# Ranking nanobody variants against Corallincola acylphosphatase

The starting design was a 120-residue nanobody modelled against acylphosphatase from Corallincola.

Target sequence: MREARLCLVEGCVQGVGFRYYTQQEALKRGLSGYAKNLVDGRVELLIEGELSAISAMLVWLETGPRTATVESLKIDQVPCANVSEFRTL

Starting binder sequence: EVQVVESGGGLVQPGGSLRLSCAASGFSLSGSYLVLGWYRQAPGNQHERVAIIVSNGFTGYPDSVKGRFTISRDNAKNTGYLQMNSLKSEDTAVYYCAARDLLGRPDYYWGQGTQVTVSS

Folding the sequences together gives this model.
Amino acid sequence: MREARLCLVEGCVQGVGFRYYTQQEALKRGLSGYAKNLVDGRVELLIEGELSAISAMLVWLETGPRTATVESLKIDQVPCANVSEFRTL
Amino acid sequence: EVQVVESGGGLVQPGGSLRLSCAASGFSLSGSYLVLGWYRQAPGNQHERVAIIVSNGFTGYPDSVKGRFTISRDNAKNTGYLQMNSLKSEDTAVYYCAARDLLGRPDYYWGQGTQVTVSS
Repeated sequence: MREARLCLVEGCVQGVGFRYYTQQEALKRGLSGYAKNLVDGRVELLIEGELSAISAMLVWLETGPRTATVESLKIDQVPCANVSEFRTL
Repeated sequence: EVQVVESGGGLVQPGGSLRLSCAASGFSLSGSYLVLGWYRQAPGNQHERVAIIVSNGFTGYPDSVKGRFTISRDNAKNTGYLQMNSLKSEDTAVYYCAARDLLGRPDYYWGQGTQVTVSS
């Protein structure tokens, strides 16, 4: 069953490679979606795919890559957008 | 029936230490997608996450407490902890523990909070 999560990430998460490492981790887990820098300094993520892969990805996102500091991860369940890539925006 | 309950708050002098406890019931802190966090809120401020521990044991801290605060858990007692060392007046806040299961519904289960006051 394909599912999707929309996430908002707060912290020191822009200009530190966060979107790149998130993309790499998502692709490694077979997930699609995007990582988008917001003008307020947050990063918006769409993560779409198999539930177990999403859940493992969310665990990784709580701490993020070593180059970033994740202070908050808000997660909402959303309808699938049925995207086939994982883009940085 | 799912809940977390904090304890261990109180009045302490600057430079002192406290250990907060977070007793979980109705679920297991050892769950594969479980996340346990500590948050604080001082009057006039937003909630700030001061510590997180994820299911694989990795931890995270903001710069404001890094090196002074340590999160841990004891799965046999189904209890999480926050060791707070070198306390400063700016650490004065209500501290909340919160847990969530990232497999299911990603909402936090929040405790009612415990007051920590750092004052000479």

Numbering runs sequentially along each chain and follows no antibody scheme. All structures and binding outcomes here were computed, not measured.

The binder sat against a helix and a neighbouring strand of the target. Its framework R49 and CDR3 R100 formed salt bridges with target E62, while binder V35, I52 and V54 packed around that glutamate. R49 also hydrogen-bonded to the target backbone at E62 and V70, as R100 did at L73. Binder Y33, L102 and L103 lay along the helix, and binder P106 rested on target I75.

## V35->K + I52->N

V35->K + I52->N appeared to impair predicted binding. Both original side chains, in CDR1 and CDR2, had packed against target E62. Lysine could in principle pair with that glutamate, but the variant had no reliable pose, perhaps because the space was too tight. The start remained the parent sequence, the best design so far.

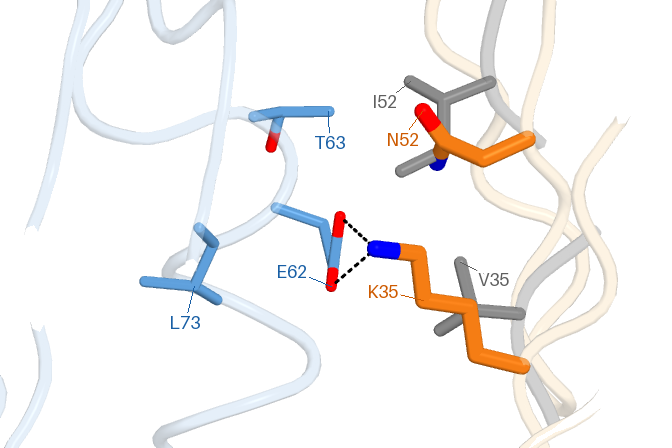
V35->K + I52->N is shown near target E62, T63 and L73, with old side chains gray, new ones orange and target residues blue. Only one of the repeated predictions is pictured each time, with dashes for its possible hydrogen bonds; the text follows the consensus of the predictions, so the two can differ.

## V54->T + G60->Y + L103->I

The binder was modified through V54->T + G60->Y + L103->I, and its predicted affinity fell. Binder V54 had packed against target V59 and E62, binder G60 had grazed target T63, and binder L103 had met target L51. Tyrosine added the most bulk, but without a dependable model the cause stayed open.

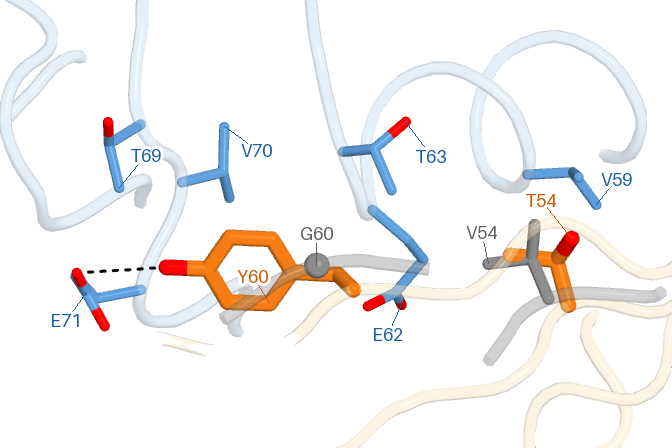
G60->Y and V54->T are shown near target V59, E62, T63 and V70.

## Y33->S + N56->D

For this binder, Y33->S + N56->D was predicted to be roughly binding-neutral. Binder Y33 had covered target S55, A56 and V59, whereas serine only brushed S55, and the new aspartate hardly reached V59. Binder V35 and P106 lost their packing and L102 its backbone hydrogen bond, but added packing by binder L102 and L103 may have compensated. The parent sequence was retained.

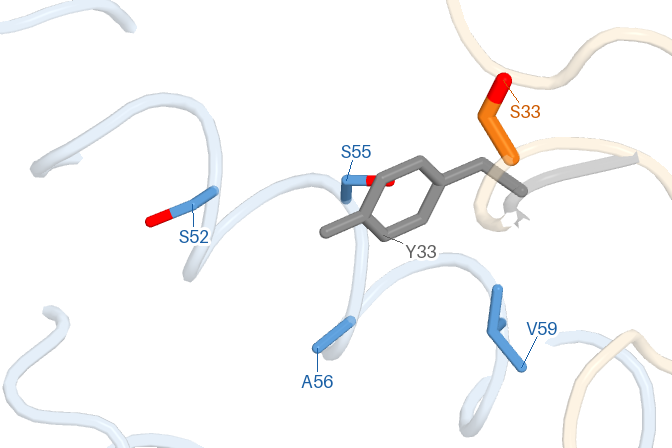
Y33->S is shown near target S52, S55, A56 and V59.

## Y33->W + L102->S

Y33->W + L102->S left the binder's modelled hold looser than that of the parent sequence. Binder L102 had lain against target L58 and V59, a nonpolar surface that a small, polar serine would probably cover poorly. No convincing pose emerged, and the larger ring at binder position 33 may also have mattered.

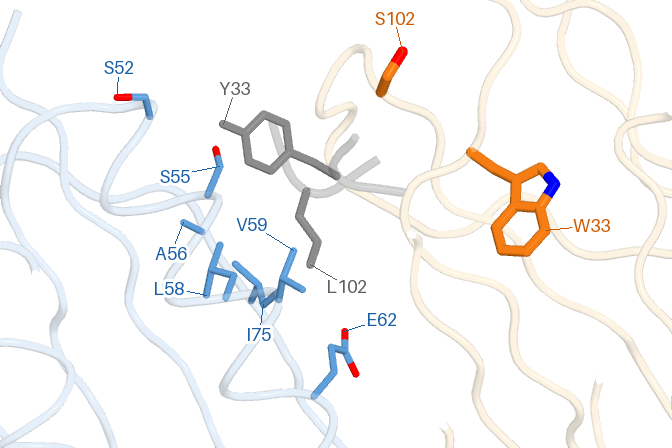
Y33->W + L102->S is overlaid on the earlier pose near target S55, L58 and V59.

## Y33->W + L102->Y

The predicted affinity conferred by Y33->W + L102->Y trailed that of the parent sequence. Both changes enlarged side chains facing the target helix around V59, and the binder could not be placed reliably. Crowding was plausible, though the tryptophan shared with the previous variant could have explained both results.

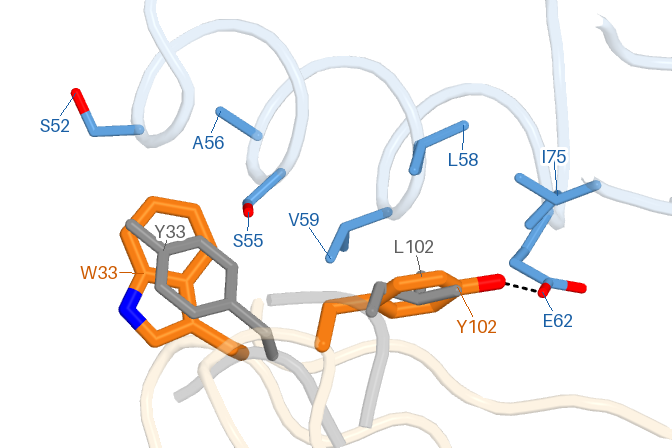
Y33->W + L102->Y is shown near target S55, L58, V59 and I75.

## V35->S + G104->Y

V35->S + G104->Y appeared to improve predicted binding greatly. Valine had only packed against target E62, while serine kept that contact and added a hydrogen bond. Binder position 104 exchanged a glancing contact with target R5 for one with target L51.

Elsewhere, binder N56 settled against target V59 and binder Y33 left target A56. Binder L102 gained packing with target E62 and I75 but lost its backbone hydrogen bond to target S55. Giving the carboxylate a hydroxyl partner seemed the likeliest benefit, although neither change was tested alone. This variant became the parent sequence.

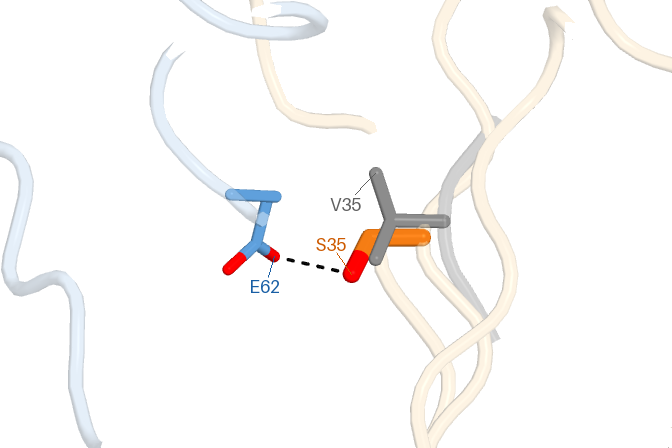
V35->S is shown beside target E62.

## S35->H + P106->V

With S35->H + P106->V, the binder's computed affinity fell sharply. The changes removed the serine bonded to target E62 and the proline resting on target I75, and no trustworthy pose remained. Histidine may have been too bulky, or losing proline may have loosened CDR3.

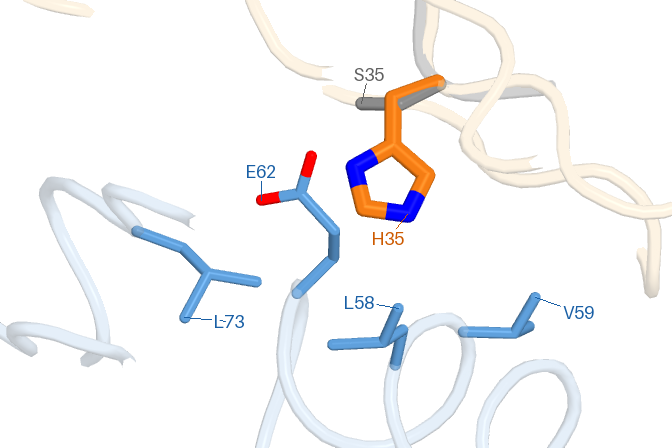
S35->H is overlaid on the earlier pose near target L58, V59, E62 and L73.

## S35->T + L102->K

For this binder, S35->T + L102->K was predicted to hinder binding severely. Threonine kept a hydroxyl but added a methyl group where serine had met target E62. Lysine brought a charge to the position covering target L58, V59 and I75. Burying that charge would be costly, but the uncertain pose could not confirm this explanation.

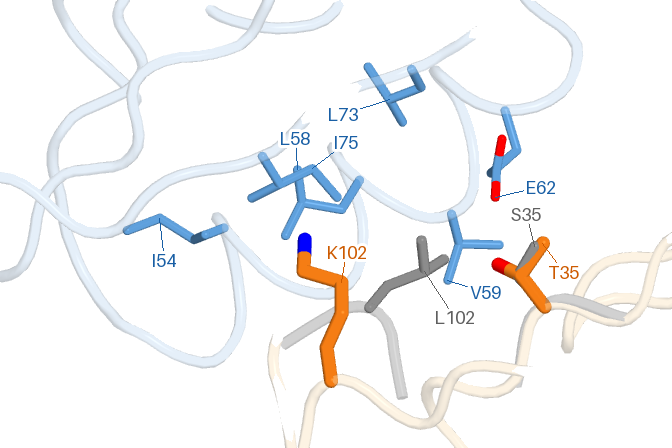
S35->T + L102->K is overlaid on the earlier pose near target L58, V59, E62 and I75.

## S32->K + V54->T + L103->I

S32->K + V54->T + L103->I left the modelled hold tighter than that of the parent sequence. Binder S32 had skimmed target V59, while lysine made no lasting contact. Like their predecessors, binder T54 packed against target V59 and E62, and binder I103 against target L51 and S55. Binder N56 lost its packing with target V59. These contacts did not explain the gain, but all three changes were carried forward.

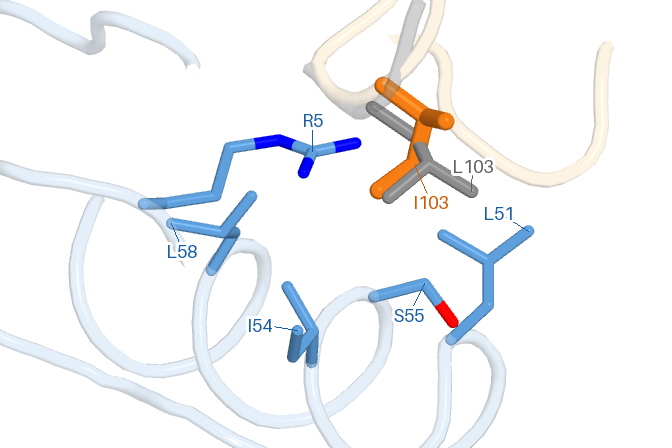
L103->I is shown near target L51, I54, S55 and L58.

## F58->L + R100->L

The expected affinity conferred by F58->L + R100->L fell far short of the parent sequence's, with no reliable pose. Binder F58 had scarcely touched target T63. The likelier loss was binder R100, since leucine could replace neither its salt bridge to target E62 nor its hydrogen bond to the target L73 backbone.

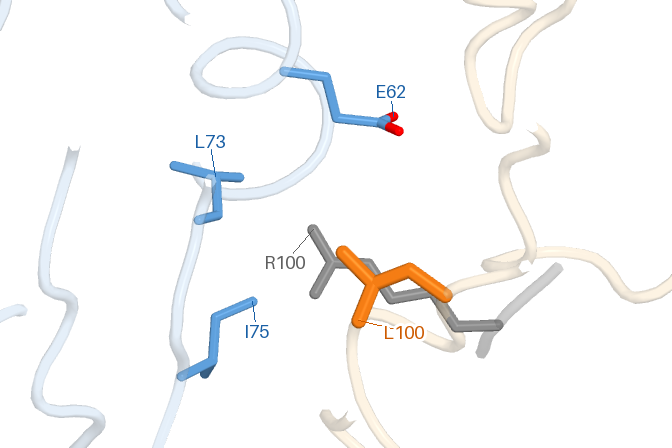
R100->L is shown near target E62, L73 and I75.

## S35->H + F58->T + R100->K

S35->H + F58->T + R100->K appeared to impair predicted binding greatly, leaving the pose unresolved. Binder S35 and R100, both polar partners of target E62, changed along with the peripheral binder F58. Lysine retained the charge but lacked arginine's broad hydrogen-bonding group. Because histidine had already featured in a large loss, lysine could not be judged separately.

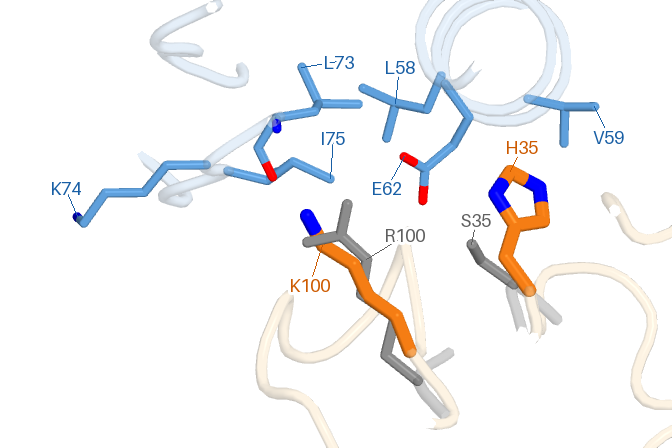
R100->K and S35->H are overlaid on the earlier pose near target E62, L73 and I75.

## T54->V + F58->N

The binder was modified through T54->V + F58->N, and its predicted affinity rose. Valine packed against target V59 and E62 as threonine had, and asparagine, like phenylalanine, only grazed target T63. Binder N56 regained its packing with target V59. Valine may have better suited that nonpolar neighbour, or shedding a little-used aromatic ring may have helped. Both changes entered the parent sequence.

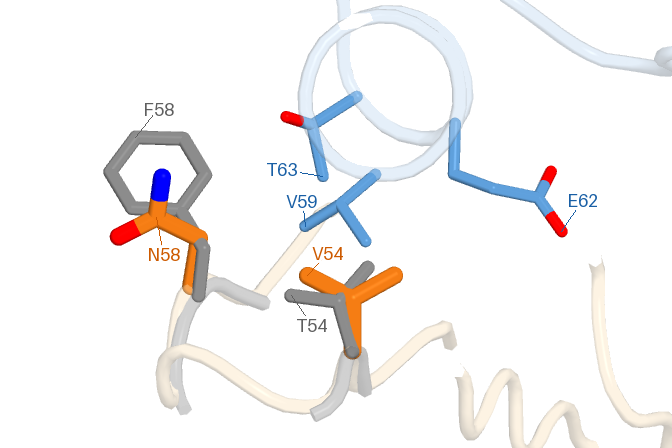
T54->V + F58->N is shown near target V59, E62 and T63.

## Y33->F + L102->P

For this binder, Y33->F + L102->P strongly hindered modelled binding. Phenylalanine reached target A56 and V59 as well as S55. Proline, however, kept only target L58, giving up leucine's contacts with target V59, E62 and I75, and binder N56 lost its packing too. The shrunken CDR3 footprint probably outweighed any benefit from the ring.

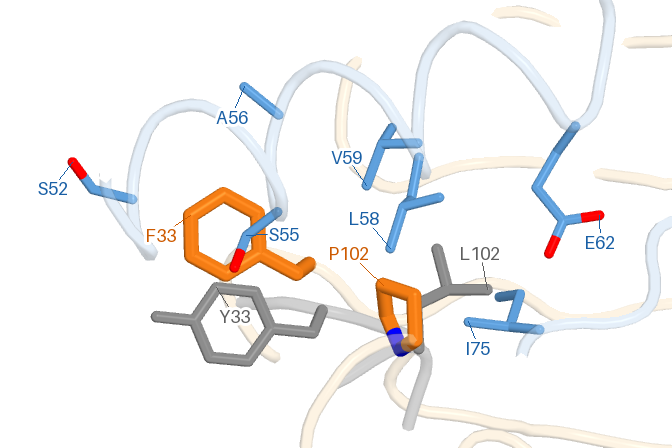
Y33->F + L102->P is shown near target S55, L58, V59, E62 and I75.

## S55->K + R100->Q

S55->K + R100->Q left the predicted hold much looser than that of the parent sequence, with no credible pose. The binder's own S55, in CDR2, had only brushed target V59. Neutral glutamine could not reproduce the salt bridge from binder R100 to target E62, making that change the stronger suspect.

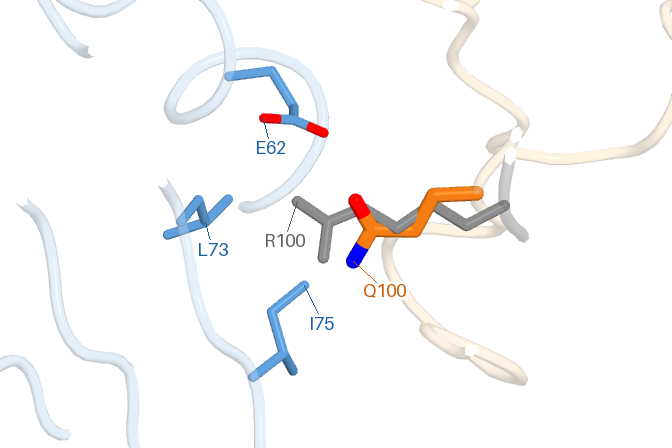
R100->Q is overlaid on the earlier pose near target E62, L73 and I75.

## S35->D + I103->Y

The computed affinity conferred by S35->D + I103->Y trailed far behind that of the parent sequence. Aspartate may have repelled target E62, to which serine had bonded, while tyrosine may have overfilled isoleucine's place against target L51 and S55. The model was too uncertain to distinguish these possibilities.

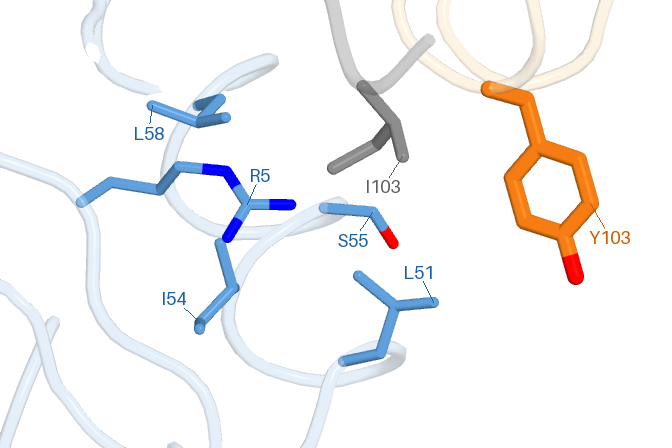
I103->Y is overlaid on the earlier pose near target L51, I54, S55 and L58.

## I52->N + N58->L

I52->N + N58->L appeared to weaken predicted binding. Binder position 52 traded packing against target E62 for a hydrogen bond to target T63, and the new leucine lost asparagine's faint contact with T63. Binder N56 and L102 also lost packing with target V59 and I75, respectively. The new bond apparently did not repay those losses, and the parent sequence stood.

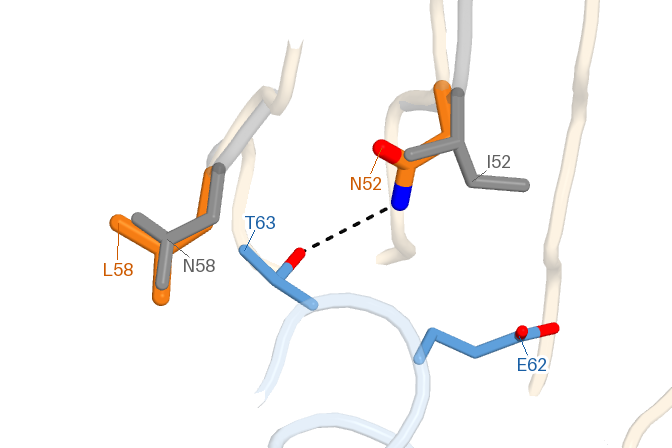
I52->N + N58->L is shown near target E62 and T63.

## The final design and what the target favors

The best design was the variant produced by T54->V + F58->N. It differed from the start by S32->K + V35->S + F58->N + L103->I + G104->Y and was predicted to bind far better, with a confidently modelled interface.

Final binder sequence: EVQVVESGGGLVQPGGSLRLSCAASGFSLSGKYLSLGWYRQAPGNQHERVAIIVSNGNTGYPDSVKGRFTISRDNAKNTGYLQMNSLKSEDTAVYYCAARDLIYRPDYYWGQGTQVTVSS

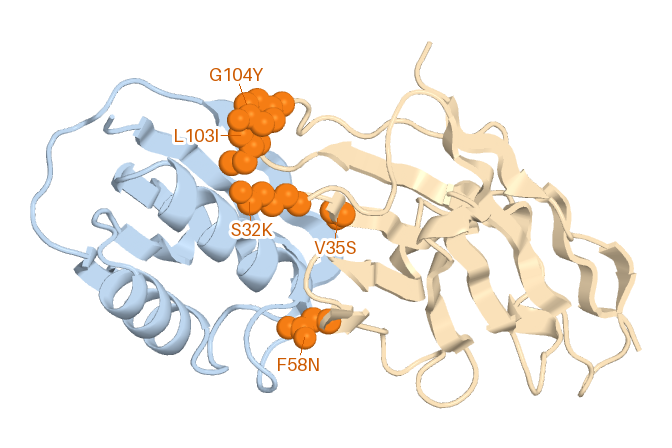
The final complex is shown with the target pale blue, the binder pale orange and side chains that differ from the start as orange spheres.

The predictions favored surrounding target E62 with binder arginines at 49 and 100, which also bonded to the target backbone, and a small hydrogen-bond donor, serine, at 35. Around this polar centre they favored aliphatic packing: binder I52 and V54 beside the glutamate, binder L102 across target L58, V59 and I75, and isoleucine or leucine at binder position 103 against target L51. Binder Y33, N56 and P106 supplied further packing.

Because changes always came in groups, the cautions remained inferences. The predictions disfavored variants that replaced binder R100, L102 or I52, or that put a bulky or charged side chain at binder position 35.